Scientist: The target is a DUF4440 domain-containing protein, with this sequence: MSPHETDLATLRALNARFIHNFVTNDAAGHSTILHPDFIEIGTTGARQDRAAYLLEWASAFDPAVITYWDMRDENIAVYGDVALVRAATKWVRHGVTGMTCYTDTYLRVGAQWLCVQAQLTPVAEKNYPPDRTIVCEYHDGVQVAR

The starting design is a 91-residue minibinder: MAVRFKANGKQKFEILVSKAEGVEARVPAGIFNANGEIVALSKVLKLNKNSPKGAKLKISLDDDKGDEFTLVIRIDVKDPSKASVKVKRLN

Computed backbone of the complex, before any changes:
């Protein structure tokens, strides 16, 4: 594989791992892919620092409450040592369906790609990416084979 | 809340949580190393509307190299004025 193809493959795996870490409450594993300066800008515009964000990931997913979670419409752009990972998540929480899209910014640090920022935006229903773009999905916290 | 400390053997912390009556809150805590990696996680203390006004949570780390760590505590509550935490180092 070319260096560019290797970077794309790495970033796809990181994006899938990002979702898996959330669904499994794996904050310790997730901490290894976040840059020291990581921040999240949430759907309300509120900022969370790295430590607060990781503590949320330790317990936020609950399969009794979140009955569907996916990653879809993945688009990755690499610009040398910076990469933008774009995707969307459809979710069902307390029986309410919604969708959030995101852009995650990764920096190359040594031999690794580390996520330095997550930017989240609510998605209006007319803009939902179609189901054919689903990359991975979880039902009641269990990943469905594709 | 963040508390920096050096480990010299087993370090134990008690987190004292106070809340107003009828308030729901969640309190996770973790210990981070100098690289920002989580090396210990507490159980998440989940307080519903009927829970006692006071509760305790413990977290510990065993490290004998004198390394520096940070204990971070998050209070998830709709109104921050309705809950608080205090940290006590036990050793």
């Amino acid at each position: 594989m070319s260096p560019h193809e290797t970077d794309l493959a790495t970033l796809r795996a990181l994006n899938a791992r990002f979702i898996h870490n959330f669904v499994t409450n794996d904050a310790a594993g997730h901490s290894t892919i976040l840059h020291p300066d990581f921040i999240e800008i949430g759907t309300t515009g509120a900022r969370q620092d790295r430590a607060a964000y990781l503590l949320e990931w330790a317990s936020a997913f609950d399969p009794a409450v979140i009955t569907y979670w996916d990653m879809r419409d993945e688009n990755i752009a690499v610009y040398g040592d910076v990469a933008l990972v774009r995707a969307a998540t459809k979710w069902v929480r307390h029986g309410v369906t919604g969708m959030t899209c995101y852009t995650d910014t990764y920096l190359r640090v040594g031999a690794q790609w580390l996520c330095v920022q997550a930017q989240l935006t609510p998605v209006a229903e007319k803009n939902y990416p179609p189901d054919r773009t689903i990359v991975c999905e979880y039902h009641d916290g269990v990943q469905v084979a594709r | 809340m963040a508390v920096r400390f050096k480990a010299n053997g087993k370090q134990k912390f008690e987190i004292l949580v106070s809340k107003a009556e009828g308030v729901e809150a969640r309190v996770p805590a973790g210990i981070f190393n100098a690289n920002g990696e989580i090396v210990a996680l507490s159980k998440v203390l989940k307080l519903n509307k009927n829970s006692p006004k006071g509760a305790k949570l413990k977290i510990s780390l065993d490290d004998d190299k004198g390394d520096e760590f940070t204990l971070v505590i998050r209070i998830d509550v709709k109104d921050p004025s309705k809950a608080s935490v205090k940290v006590k180092r036990l050793n």

How does it sit on the target?

Colleague: The structures and outcomes here all come from computation, not measurement. The binder lies against the target helix that carries A51, L54 and L55. Binder F32 rests on these residues, P28 on L55, and V72 on A51 and L55. Binder R74 also leans on L55 and hydrogen-bonds to target Q48 and the backbone of A52.

Nearby, binder L41 meets target A58, while binder V44 touches target S59 and binder R26 hydrogen-bonds to it. In a binder loop, the G36 backbone hydrogen-bonds to target R50, and I38 lies against target A27 and A28.

Scientist: What happens with G36I and E37H in that binder loop?

Colleague: The variant ranks far worse than the start. Originally G36 bonds to target R50 and E37 grazes target S31 and R50, but now the binder cannot be placed reliably. The loop may need glycine's small size or flexibility, though the substitutions are not separated here.

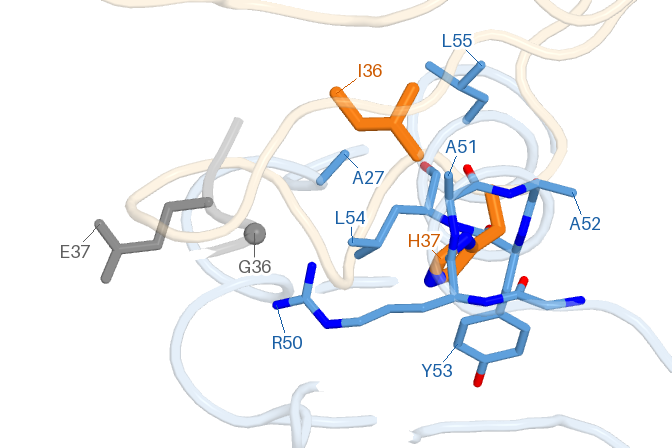
G36I and E37H overlaid on the earlier pose near target R50 and L54, with old side chains gray, new ones orange and target residues blue. The close-ups each come from a single predicted structure, whose polar contacts are dashed; a bond that most other predictions lack is treated as absent in the text.

Scientist: And V72H, on the seventh strand?

Colleague: It comes out ahead in the prediction and becomes the incumbent. Histidine keeps valine's contact with target A51 and gives up L55, while binder I38 gains contact with target S31. A small shift in seating may help that loop, but the local contacts alone don't explain the gain.

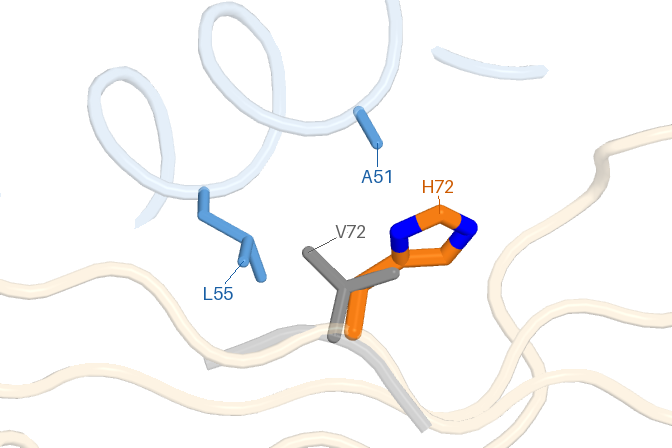
V72H beside target A51 and L55.

Scientist: With H72 in place, what about P28Y and L41V?

Colleague: That pair falls far behind. Valine still reaches target A58, but tyrosine only skims L55 and S59, where proline sat against L55. Binder R26 loses its bond to S59, and binder I38 leaves target S31 and L54. The bulky ring may pry the surfaces apart, although shortening L41 could also matter.

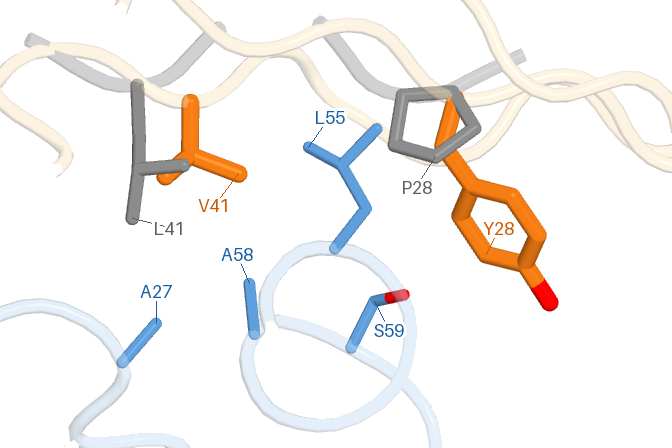
P28Y and L41V with target L55, A58 and S59.

Scientist: How do R26T and G36D fare together?

Colleague: They rank far worse, and no dependable pose emerges. Both original residues make hydrogen bonds, R26 to target S59 and G36 to target R50. Threonine may be too short to reach, and aspartate may strain the loop despite its charge complementing R50.

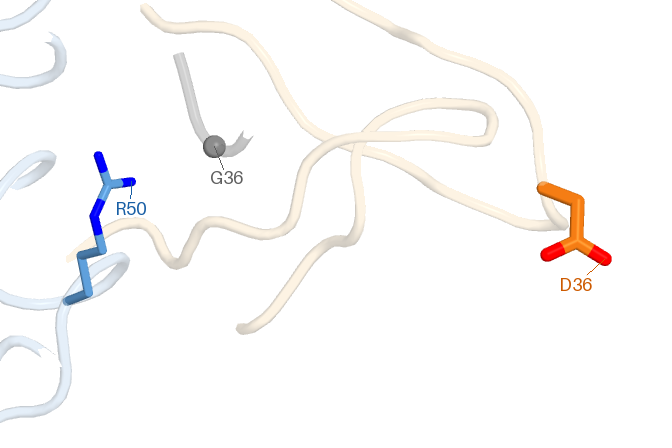
G36D overlaid on the earlier pose beside target R50.

Scientist: What does E37L do alone?

Colleague: It puts the design far behind the incumbent. There, E37 lies against target T32; with leucine, the binder's placement becomes uncertain. This loop position may prefer a polar or acidic side chain, though its modest contact hardly explains so large a drop.

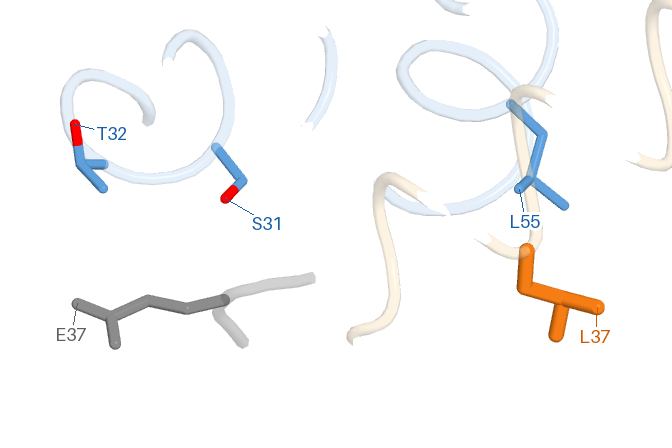
E37L overlaid on the earlier pose near target S31 and T32.

Scientist: Suppose H72V is combined with I73W.

Colleague: The ranking is much worse. Binder position 72 trades contact with target A51 for L55, and tryptophan, like isoleucine, only brushes L55. Undoing the favorable histidine probably contributes, but tryptophan's share is unknown.

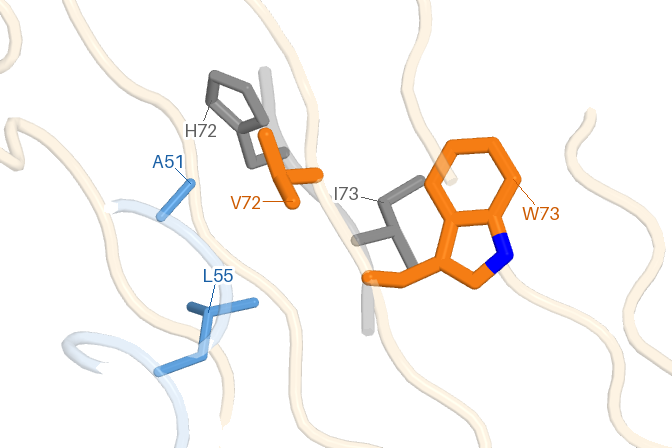
H72V and I73W near target A51 and L55.

Scientist: What about R74F, on the same strand?

Colleague: It ranks about level, so R74 stays. Phenylalanine loses the hydrogen bonds to target Q48 and A52, still rests on A52 and L55, and adds E56. Binder D76 also comes near the like-charged target E56. Added packing may offset these costs, or the bonds may matter little.

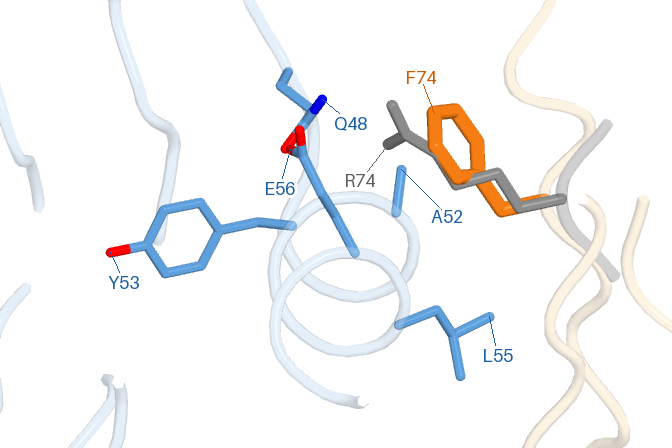
R74F among target Q48, A52, L55 and E56.

Scientist: And I73V?

Colleague: The ranking hardly moves, and I73 is kept. Either side chain only grazes target L55, so removing a methyl group probably changes little at the interface.

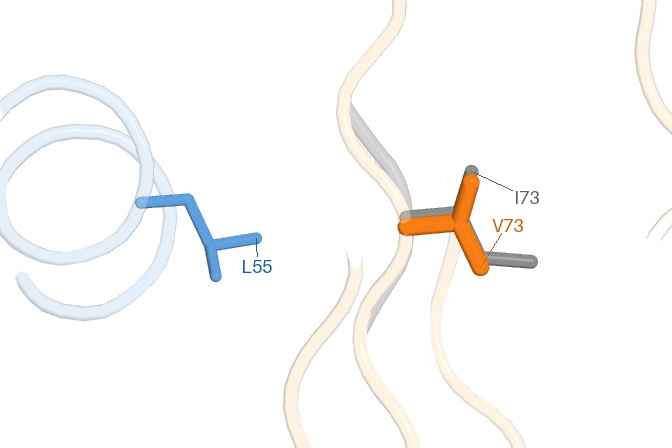
I73V near target L55.

Scientist: What comes of F32W with I38F?

Colleague: This variant comes out far behind in the prediction, without a trustworthy pose. In the incumbent, F32 covers target A51, L54 and L55, while I38 fits against target A27, A28, S31 and L54, its backbone bonded to S31. Both positions stay hydrophobic, so size or shape is the likelier problem, at either or both.

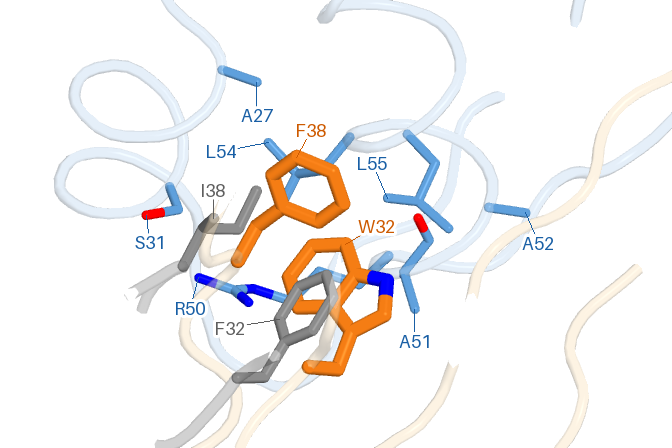
F32W and I38F overlaid on the earlier pose near target A27, S31, A51, L54 and L55.

Scientist: How does G36E do by itself?

Colleague: Far worse. The incumbent's backbone bond to target R50 gives way to a complex with no reliable arrangement. This isolates binder position 36, and it agrees with the isoleucine and aspartate variants: the loop probably needs glycine's backbone freedom or lacks room for these side chains.

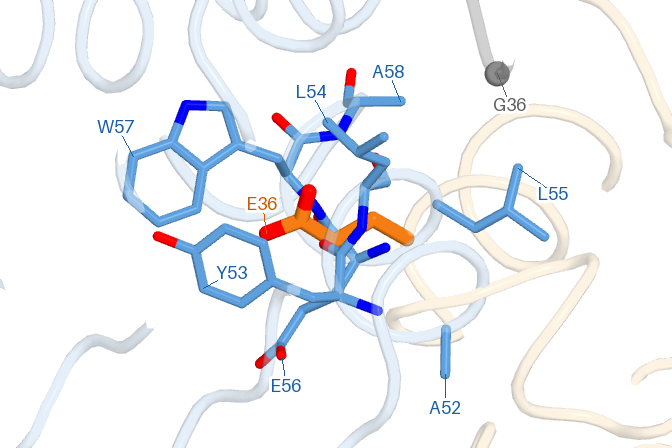
G36E overlaid on the earlier pose with target residues A52 through A58.

Scientist: What about P28L and F32Y, both on the third strand?

Colleague: Together they land far behind. Leucine keeps proline's contact with target L55. Tyrosine retains A51 and L54 and adds a hydrogen bond to the A51 backbone, but loses L55. Binder I38 also loses target A28 and S31, including its backbone bond. Accommodating the hydroxyl may displace the loop, though leucine could share responsibility.

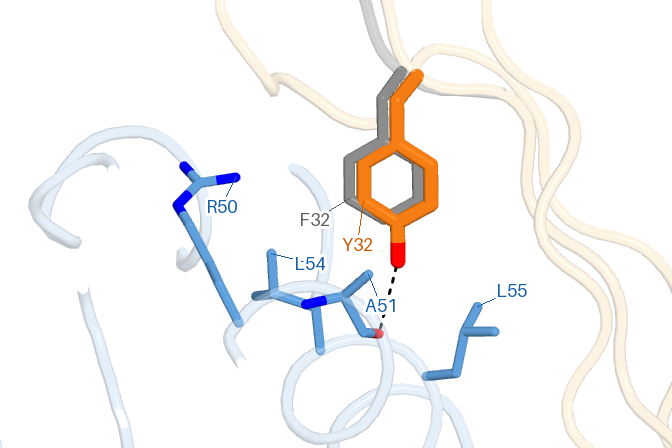
F32Y beside target R50, A51, L54 and L55.

Scientist: And H72P?

Colleague: It ranks far worse. Histidine sits against target A51, whereas the proline variant has no convincing placement. Proline restricts the backbone and lacks an amide hydrogen, so it plausibly disrupts the strand.

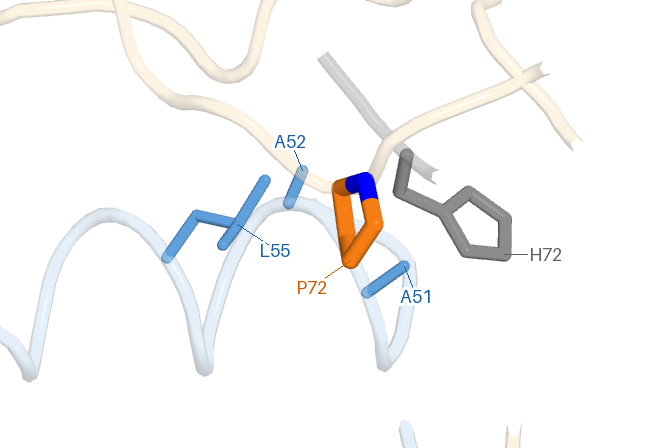
H72P overlaid on the earlier pose near target A51, A52 and L55.

Scientist: How does R26K with P28V compare?

Colleague: It ranks better, and both substitutions join H72 in the incumbent. Lysine preserves the hydrogen bond to target S59 and valine the contact with L55, while binder I38 loses target L54. Those contacts don't explain the gain. Compact, branched valine may suit a strand better than proline, but neither substitution can be credited alone.

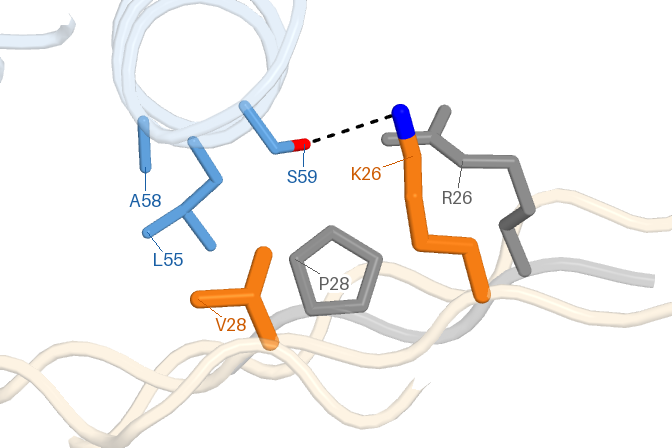
R26K and P28V with target L55, A58 and S59.

Scientist: From there, what does K26Y do?

Colleague: It drops far behind. Lysine's bond to target S59 disappears, tyrosine finds no lasting contact, and binder I38 slips off target S31. A long, flexible, positively charged donor seems to suit this spot better than a rigid ring.

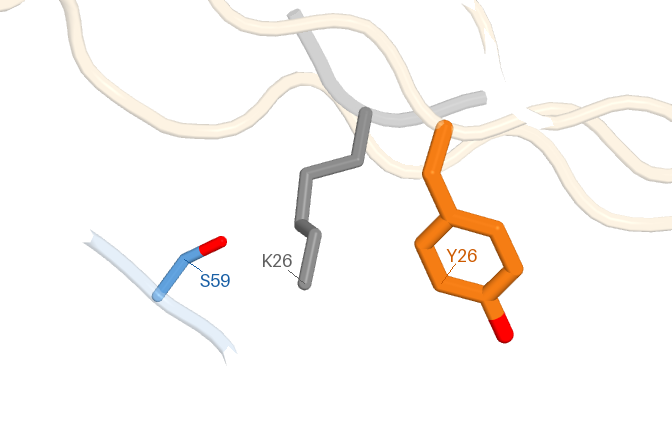
K26Y near target S59.

Scientist: What about E37F with V85A?

Colleague: The pair ranks much worse, leaving the pose unresolved. In the incumbent, E37 only skims target S31 and R50, and V85, on the eighth strand, has no consistent target contact. The result echoes E37L, though trimming V85 might also weaken the binder's fold.

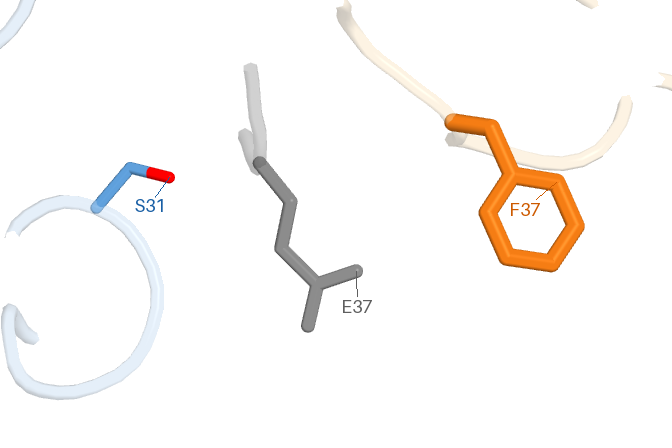
E37F overlaid on the earlier pose beside target S31.

Scientist: And R74N?

Colleague: It comes out roughly even, so arginine remains. Asparagine keeps contact with target L55 but loses E56 and the bonds to Q48 and A52. Together with R74F, this suggests those bonds add little to predicted binding.

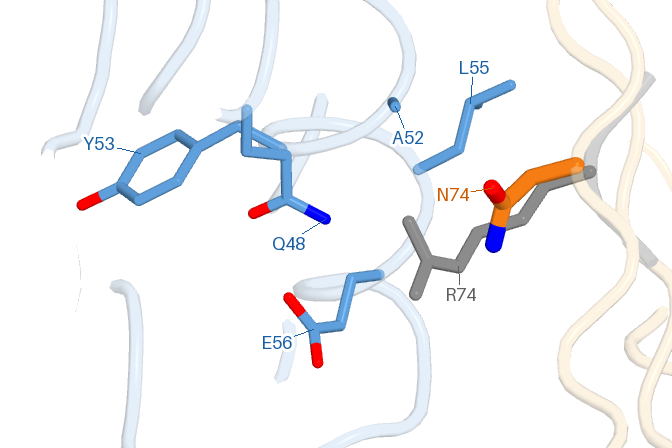
R74N among target Q48, A52, L55 and E56.

Scientist: What does N35S change?

Colleague: The rank is essentially unchanged, and N35 stays. Either loop residue only brushes target R50. Binder I38 regains target L54, without evident benefit.

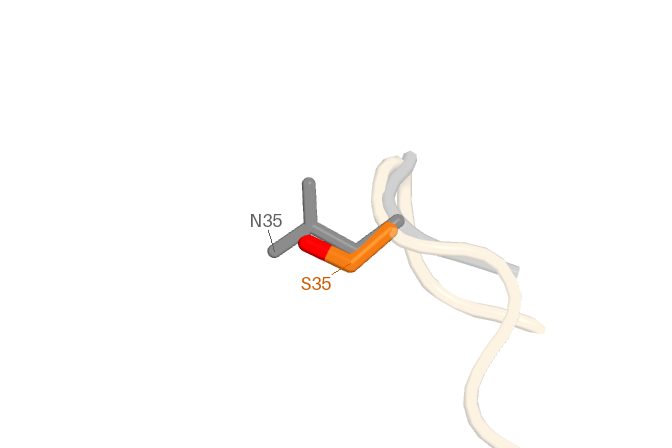
N35S, with no target residue close enough to be drawn.

Scientist: Which design is best overall?

Colleague: The one carrying R26K, P28V and V72H, which ranks far better than the start and has a confidently predicted interface: MAVRFKANGKQKFEILVSKAEGVEAKVVAGIFNANGEIVALSKVLKLNKNSPKGAKLKISLDDDKGDEFTLHIRIDVKDPSKASVKVKRLN

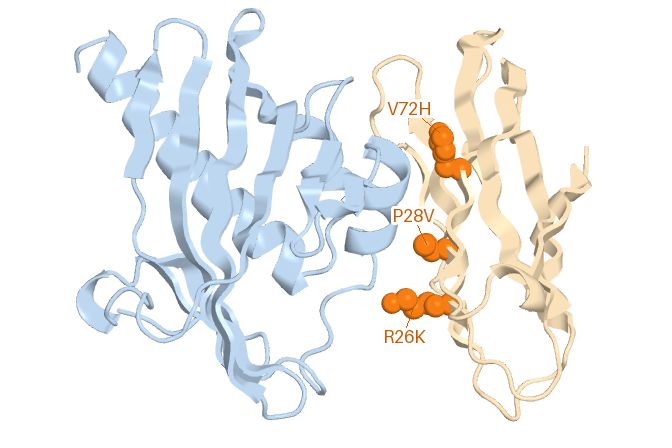
The final complex, with the target pale blue, the binder pale orange and side chains that differ from the start as orange spheres.

Scientist: So what does this target want from a binder?

Colleague: The predictions favor closely fitted hydrophobic side chains: binder F32 over target A51, L54 and L55, a compact V28 on L55, L41 on target A58, and I38 against target A27, A28 and S31. Around these, they favor lysine or arginine at binder position 26 to reach target S59, histidine at 72 beside target A51, glycine at 36 with its backbone bonded to target R50, and glutamate at 37. Binder position 74 tolerates quite different side chains, and 35 and 73 accept conservative substitutions.

They disfavor replacing G36, or placing tyrosine at 26, hydrophobic residues at 37 or proline at 72. Extra bulk at binder positions 32 and 38, or going beyond valine's size at 28, also looks best avoided, though that evidence comes from paired substitutions.